Target, the Sm domain-containing protein of Candida tenuis: MAEVATNPSVDVTGKQEEVTISTVLPLEIIDKSIGKVVTVLLTTDKEFTGKLVGFDDFVNVVLEDVTETDSEGNTDGPVKIMLLNGGQIAMISSTED

Starting binder, a nanobody (VHH): QVQLQESGGGLVQAGGSLRLSCAASGNTISNYFVGWYRQAPGKEREFVAGIYGSTTFYADSVKGRFTISRDNAKNTVYLQMNSLKPEDTAVYYCAAVQQNSRNDYWGQGTQVTVSS

Predicted starting complex, target first:
Amino acid sequence: MAEVATNPSVDVTGKQEEVTISTVLPLEIIDKSIGKVVTVLLTTDKEFTGKLVGFDDFVNVVLEDVTETDSEGNTDGPVKIMLLNGGQIAMISSTED
Amino acid sequence: QVQLQESGGGLVQAGGSLRLSCAASGNTISNYFVGWYRQAPGKEREFVAGIYGSTTFYADSVKGRFTISRDNAKNTVYLQMNSLKPEDTAVYYCAAVQQNSRNDYWGQGTQVTVSS
């Protein structure tokens, strides 16, 4: 039985599939969250919760009154202002609606 | 390591204009997010305007009236405030933060008073 050589690529384990499926929301949806509390999950598994002040075309985001939660659930903060690198963002979700 | 100093505040009649400056020392702030916040007596500090790279951000209450800009050669950020209203009366603070940093830097503030 011949196997097709298709994939130098993603293993079907959950980790890589989750990373490749994690997409940045369309800019219009993020724009609706300006002024609201959001949670930003980084690819490093750190989470930042704060009020979304704004973002640029690369989805670098500015948050205010920010609490950081690490992968073990420990929290740190609040920090008055943070600027998060869009290249490290895995997900943005709103806790308000 | 960054020190911020605001200047340019003062008393102005409603409808008037002021330009605030936020001069930075200790490090260059060209790659920082720089924002203006304000706080009126008895109220919480609120975001006014910010700049990161070529992108500017404005609170709805100031859109169309305020313009933020940056002069990297002078390591200074400006807030041009036009069509001022009495509700713009506050102490204005400049703040700066690097990408992914928990260290935010704040100036001491400059008073803006808008009279009717």
């Amino acid at each position: 039985m011949a196997e097709v050589a298709t994939n130098p690529s993603v293993d079907v384990t959950g980790k890589q599939e989750e990373v490749t499926i994690s997409t940045v929301l369309p800019l219009e949806i993020i724009d609706k969250s300006i002024g609201k509390v959001v949670t930003v999950l980084l690819t490093t598994d750190k989470e930042f919760t704060g009020k979304l002040v704004g973002f640029d075309d690369f989805v670098n985001v500015v948050l205010e009154d920010v609490t950081e939660t690490d992968s073990e659930g420990n929290t740190d903060g609040p920090v008055k202002i943070m600027l998060l690198n869009g290249g490290q963002i895995a997900m943005i979700s709103s806790t308000e609606d | 390591q960054v020190q911020l100093q605001e200047s340019g505040g003062g008393l102005v009649q409603a409808g008037g204009s002021l330009r605030l400056s936020c001069a930075a020392s200790g490090n260059t702030i060209s790659n920082y997010f720089v924002g203006w916040y304000r706080q009126a007596p008895g109220k919480e500090r609120e975001f006014v305007a910010g700049i990161y790279g070529s992108t500017t951000f404005y609170a709805d209450s100031v859109k169309g009236r305020f313009t933020i800009s940056r002069d990297n050669a002078k390591n200074t950020v400006y807030l041009q405030m036009n069509s001022l209203k009495p509700e713009d009366t506050a102490v204005y603070y400049c703040a700066a933060v690097q990408q992914n940093s928990r260290n935010d830097y704040w100036g001491q503030g400059t008073q803006v008073t808008v009279s009717s």

The site lay mostly on the target's strands, where hydrophobic V53, F55, V62, I81, M82 and L83 sat among polar residues such as D56, N60, E68, D76, N85 and Q88. The nanobody met it with its three CDR loops and part of its framework. Residues are numbered sequentially along each chain, without an antibody scheme.

All structures and effects on binding described here were predicted by computer, and none was measured in a laboratory. Each design was made from, and compared with, the best one so far, called the template.

## Design 1: F57V

F57, in the binder's CDR2, lay against target G54, F55 and V62. Taken alone, F57V was predicted to bind far less tightly than the template, and no reliable pose emerged. Glycine leaves a strand's backbone exposed, and valine was probably too short to cover that surface as a flat ring could.

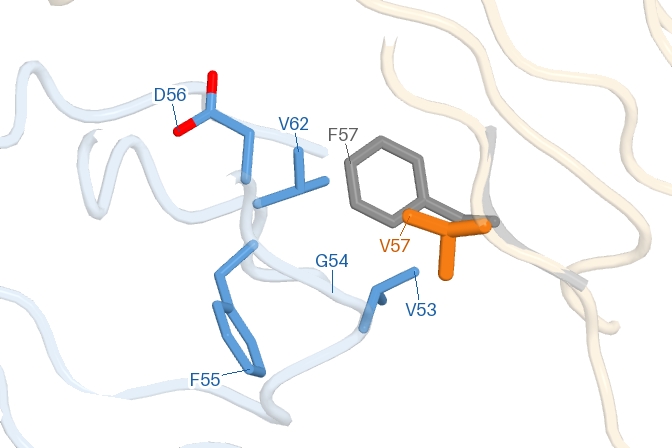
F57V near target G54, F55 and V62, with the old side chain in gray, the new one in orange and target residues in blue. Throughout, dashed lines are the polar contacts of just the one model drawn; only those that persist from model to model count as bonds in the text.

## Design 2: N100R

N100, in CDR3, made a backbone-to-backbone hydrogen bond with target L83 and also bonded to Q88 and the backbone of N85. The N100R variant was expected to bind much more weakly, and its placement was uncertain. Asparagine's short amide likely fitted a close polar network that arginine could not reproduce.

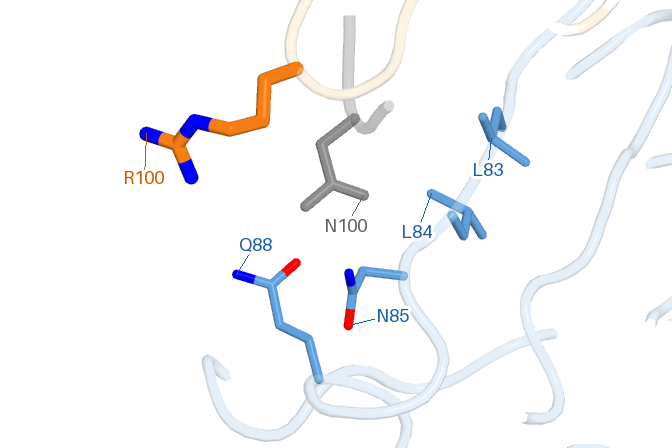
N100R near target L83, N85 and Q88.

## Design 3: Y52P

Y52, in CDR2, rested on target N60 and L83. Y52P was likely a large setback in predicted binding, with no dependable pose. Proline removes the aromatic ring and constrains the backbone, and either could have unsettled the loop.

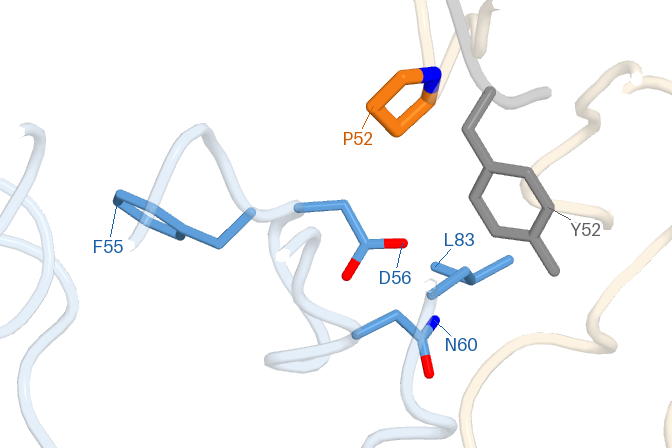
Y52P near target D56, N60 and L83.

## Design 4: Y52W and D104A

Y52, over target N60 and L83, was enlarged, while CDR3's D104 gave up the carboxylate that hydrogen-bonded to the backbone of target K80 and I81. With both mutations, the binder ranked below the template in predicted binding.

W52 kept the old contacts and added a hydrogen bond to target D56, but A104 only grazed I81. The binder's Y37 also lost its bond to target E64, and its W106 left I81. The lost backbone bonds may have outweighed any gain, though the mutations were not separated.

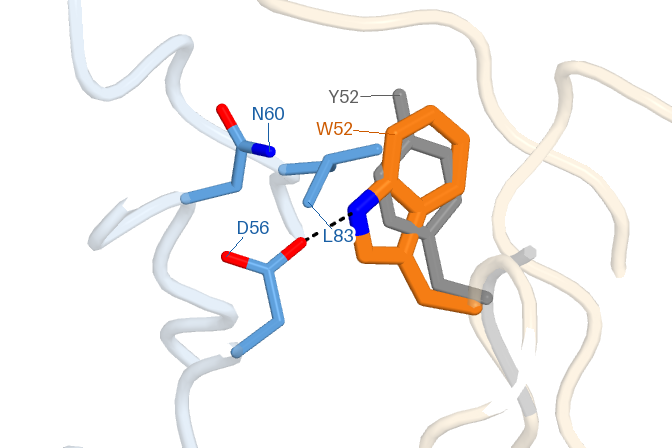
Y52W near target D56, N60 and L83.

## Design 5: F33Y

F33, in CDR1, sat on the hydrophobic patch formed by target V62, I81 and L83. This single-mutation variant was predicted to bind more tightly, and it became the template.

Y33 covered the same patch, while the binder's Y37 lost its hydrogen bond to target E64. The added hydroxyl showed no new partner, so the contacts did not explain the gain.

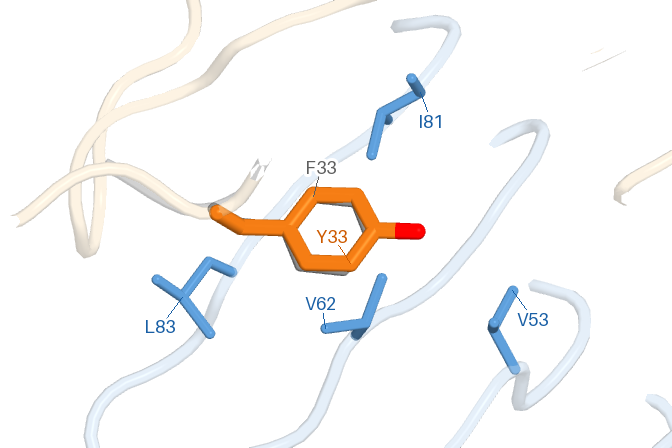
F33Y near target V62, I81 and L83.

## Design 6: S101L and R102V

In CDR3, S101 only brushed target M82, whereas R102 formed salt bridges with target E68 and D76. The double variant was expected to bind less tightly than the template.

L101 found no lasting contact, and V102 lay against target V79. Losing a positive charge beside acidic residues was the likeliest cost.

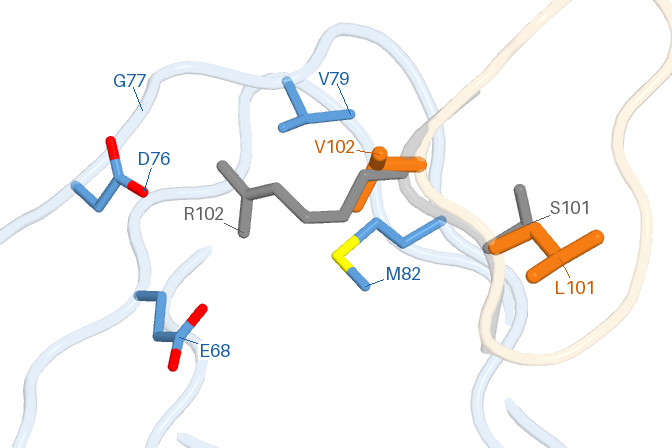
R102V and S101L near target E68, D76, V79 and M82.

## Design 7: Y33V and F57T

Y33 covered target V62, I81 and L83, and F57 covered target G54 and F55. Replacing both was likely a major setback for modelled binding, and no trustworthy pose was found. Small branched side chains probably left both surfaces poorly covered, although design 1 suggested that shrinking F57 could be enough.

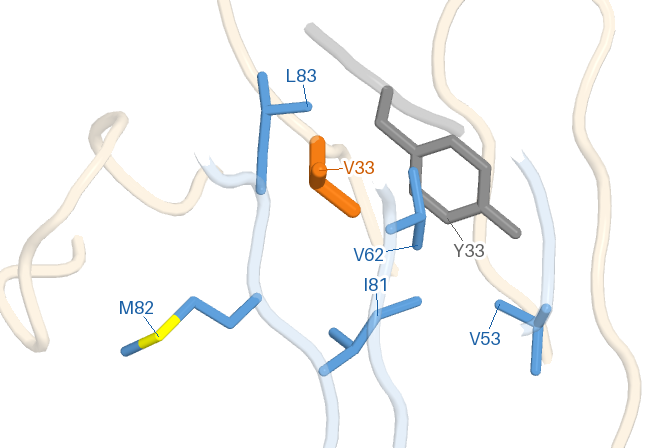
Y33V near target V62, I81 and L83.

## Design 8: T55S and F57T

In the binder's CDR2, T55 touched target D56, and F57 lay over target G54 and F55. With these mutations, the binder ranked far below the template in predicted binding and had no clear placement. The missing ring was again the chief suspect, leaving the effect of T55S unknown.

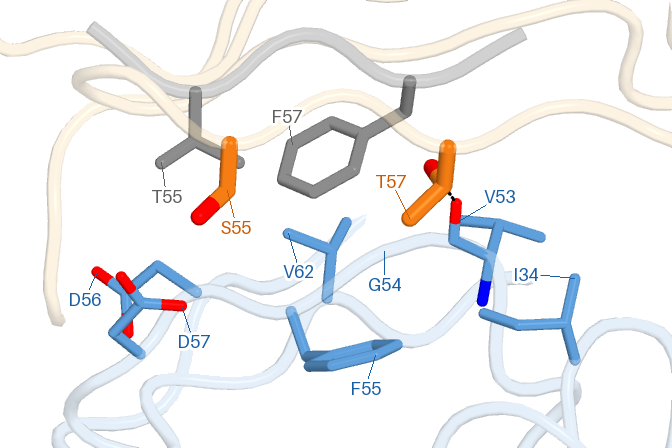
F57T and T55S near target G54, F55 and D56.

## Design 9: V97F

V97, near the start of CDR3, rested against target I81. On its own, V97F was predicted to weaken binding greatly, and it gave no convincing pose. There was probably too little room for a phenyl ring against the target's strand.

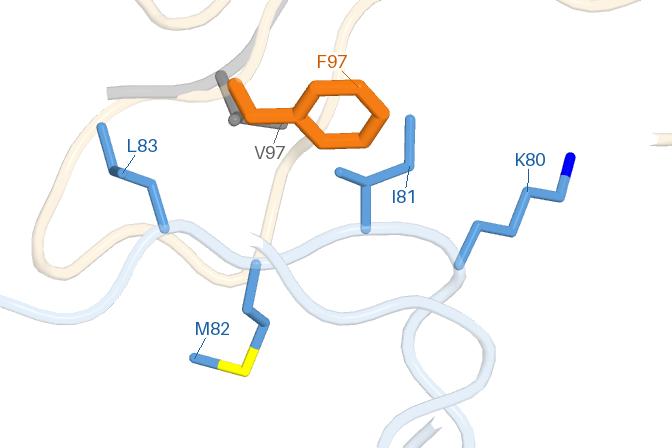
V97F, laid onto the earlier design's pose, near target I81, M82 and L83.

## Design 10: F57M and Q99Y

F57 lay on target G54 and F55, while CDR3's Q99 hydrogen-bonded to target N60 and touched L83 and N85. This variant was expected to bind more weakly than the template.

Y99 preserved the glutamine's contacts, and M57 touched target G54 and V62 but not F55. A flexible chain may have been an incomplete substitute for the ring, though Q99Y could also have contributed.

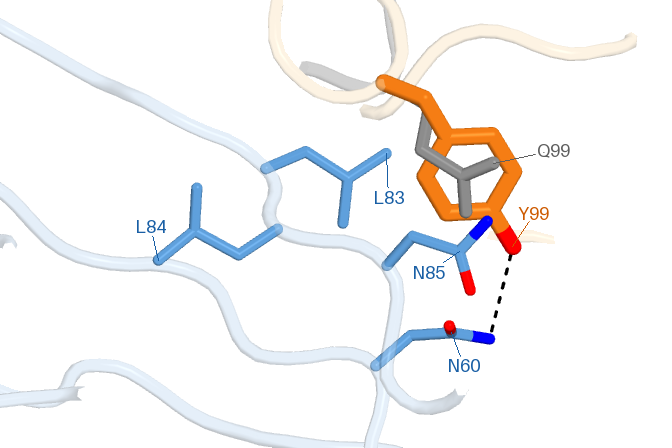
Q99Y near target N60, L83 and N85.

## Design 11: Y33D and R102N

Y33 sat on target V62, I81 and L83, and R102 paired with target E68 and D76. Together, the mutations were likely a severe setback in predicted binding, and no reliable pose remained. A carboxylate is costly to bury on hydrophobic residues and asparagine cannot form salt bridges, so both plausibly hurt.

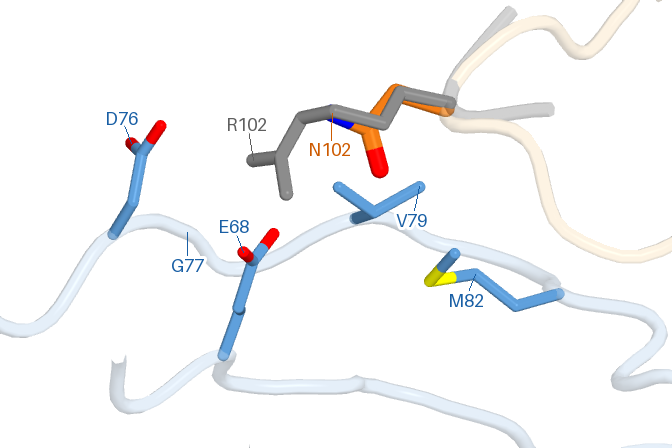
R102N, laid onto the earlier design's pose, near target E68, D76 and V79.

## Design 12: N103E

N103, in CDR3, had no persistent contact with the target. With N103E, the binder ranked alongside the template in predicted binding, and the template was kept. E103 also stayed clear of the target, which probably explained why the added charge mattered little.

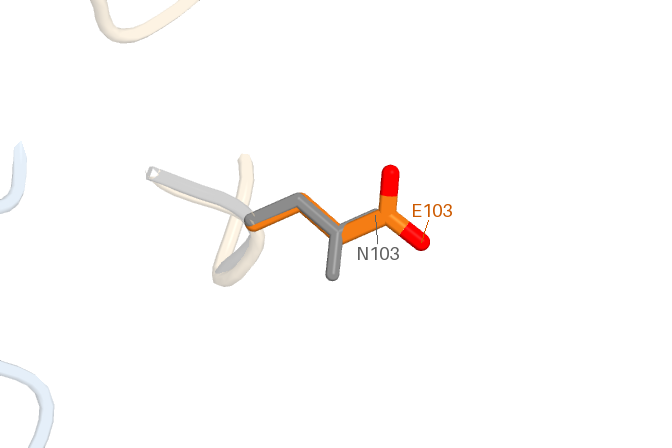
N103E, with no target residue close enough to be drawn.

## Design 13: A95I and S101D

In CDR3, A95 lightly touched target I81, and S101 lightly touched target M82. As a pair, the mutations were predicted to loosen binding.

I95 now pressed on target I81, and D101 remained marginal. However, the binder's W106 lost I81, and its Q99 lost the bond to target N60. Isoleucine may have crowded its neighbors, or aspartate may have suited this acidic region poorly.

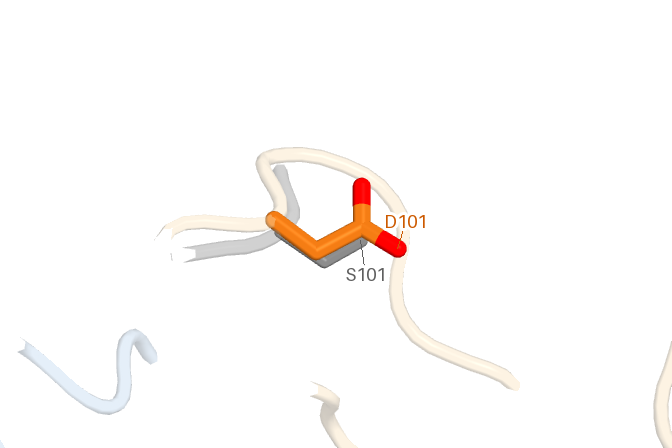
S101D, with no target residue close enough to be drawn.

## Design 14: V97A and Q98Y

V97 rested on target I81, and its CDR3 neighbor Q98 just reached target L83. This variant was expected to bind more tightly, and it became the template, carrying F33Y forward too.

A97 contacted both target I81 and M82, while Y98 still only skimmed L83. The binder's D104 gained a bond to the backbone of target K80 and packed against I81, although Q99 lost its bond to target N60. A smaller residue at 97 may have let the loop settle closer, consistent with V97F, but neither mutation was tried alone on this template.

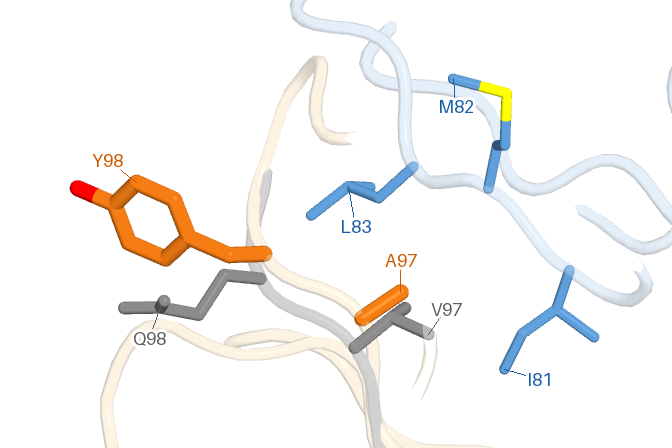
V97A and Q98Y near target I81, M82 and L83.

## Design 15: Y33F and A97V

Y33 covered target V62, I81 and L83, and A97 touched target I81 and M82. Restoring both starting residues was likely a setback for predicted binding.

F33 kept the same contacts, but V97 no longer reached target M82. Y98 evidently could not sustain the template's advantage by itself, though the cost could not be divided between the reversions.

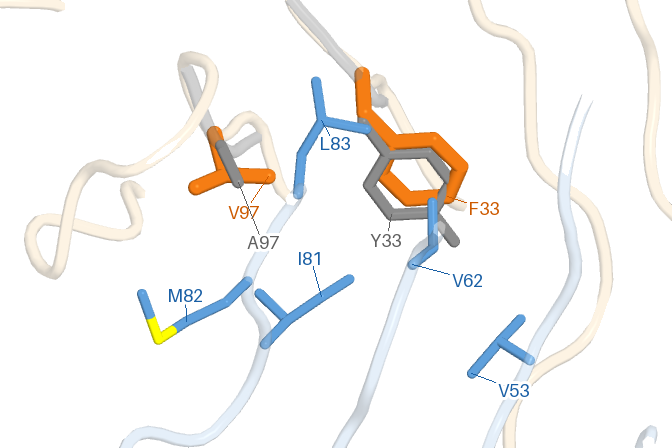
Y33F and A97V near target V62, I81, M82 and L83.

## Design 16: Y33F and Y98R

Y33 sat on the target's V62, I81 and L83 patch, while Y98 was at the fringe of L83. With both changed, the binder ranked far below the template in predicted binding.

The new residues made the same contacts as the old, but the binder's W106 lost target I81. These small differences did not explain so large a drop, and position 98 may have influenced the loop's shape.

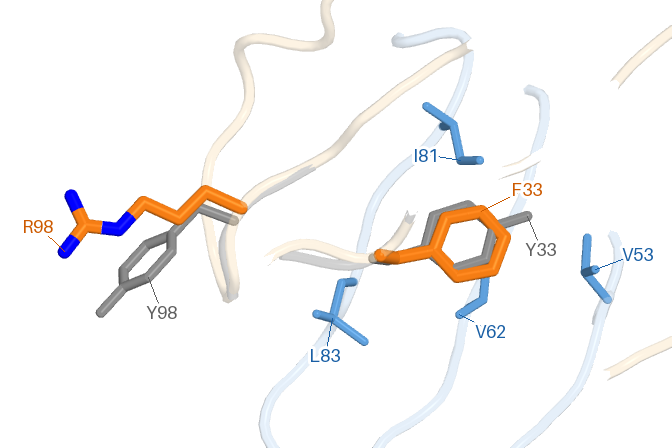
Y33F and Y98R near target V62, I81 and L83.

## Design 17: Y33F and F57L

Y33 lay on target V62, I81 and L83, and F57 on target G54 and F55. Taken together, the mutations were predicted to weaken binding sharply.

F33 held its patch, but L57 touched target V53 and G54 and missed F55, and the binder's W106 again left target I81. Reverting position 33 probably cost something, and hydrophobicity alone seemed insufficient at 57.

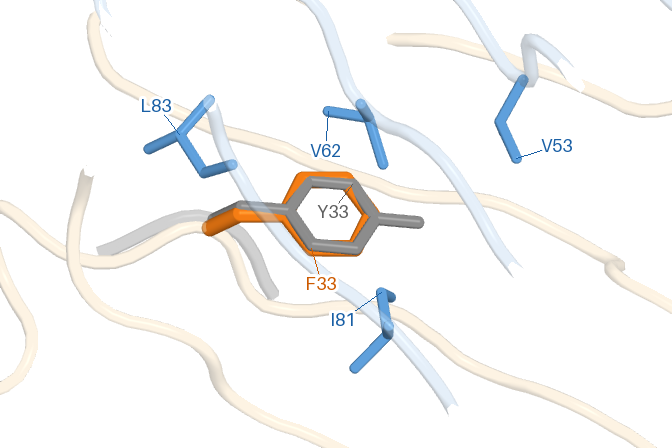
Y33F near target V62, I81 and L83.

## Design 18: Y98E and N100I

Y98 skimmed target L83, while N100 hydrogen-bonded to target L83, N85 and Q88. This variant was expected to bind far less tightly, and its pose was unresolved. Isoleucine cannot make side-chain hydrogen bonds, which supported the reading of design 2, although the new charge at 98 may also have hurt.

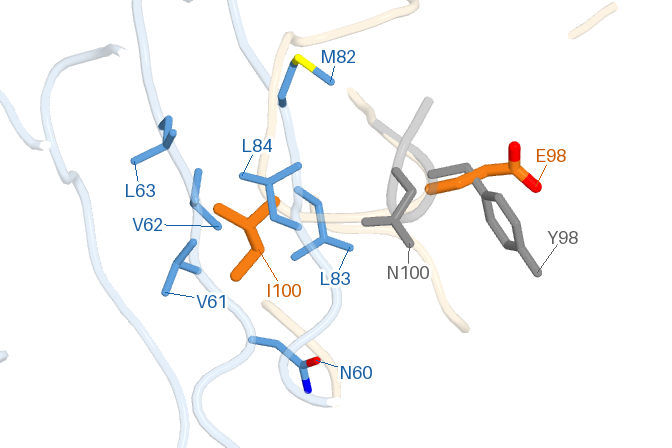
N100I and Y98E, laid onto the earlier design's pose, near target N60, M82, L83 and L84.

## Design 19: S101V and D104E

S101 brushed target M82 and L83, and D104 bonded to the backbone of target K80 and I81. The pair was likely a setback in modelled binding.

V101 barely reached target M82, and E104 kept only the bond to K80. The binder's A97 also lost target I81. Glutamate's extra methylene may have spoiled the spacing, though S101V could have shared the blame.

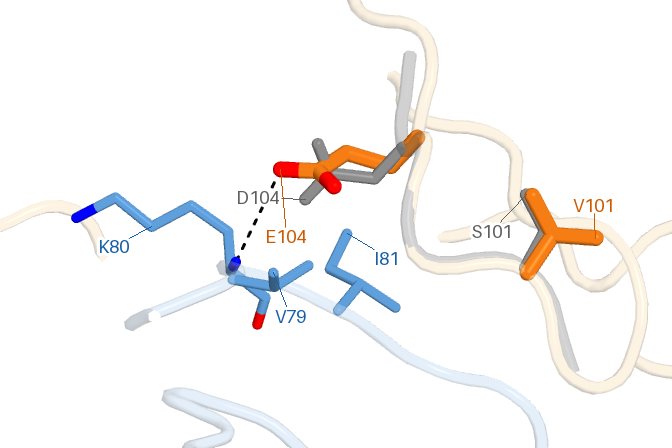
D104E and S101V near target V79, K80 and I81.

## What the target wants

The best design was design 14, carrying F33Y, V97A and Q98Y. It ranked far above the start in predicted binding, with a moderately confident interface.

Final sequence: QVQLQESGGGLVQAGGSLRLSCAASGNTISNYYVGWYRQAPGKEREFVAGIYGSTTFYADSVKGRFTISRDNAKNTVYLQMNSLKPEDTAVYYCAAAYQNSRNDYWGQGTQVTVSS

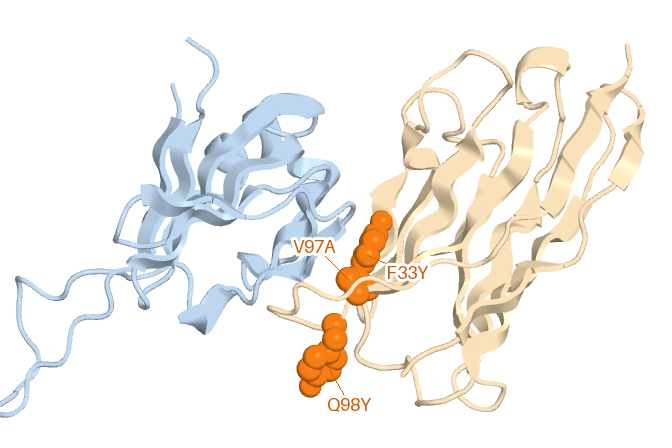
The final complex, with the target in pale blue, the binder in pale orange and the side chains that differ from the start as orange spheres.

The predictions favored aromatic rings across the target's strands: tyrosine at binder position 33 over target V62, I81 and L83, tyrosine at 52 over N60 and L83, and phenylalanine at 57 over G54 and F55. In CDR3, they favored a small residue at 97 against target I81 and M82, with alanine doing best alongside Y98.

They also favored polar groups of the right reach: binder N100 for target L83, N85 and Q88, D104 for the backbone of K80 and I81, and R102 for acidic E68 and D76. The evidence for the last two came only from paired mutations. Position 103 tolerated glutamate.

The changes to avoid, by these predictions, were losing the ring at 33 or 57, proline at 52, bulk at 97, replacing N100, neutralizing R102, and shortening or lengthening D104.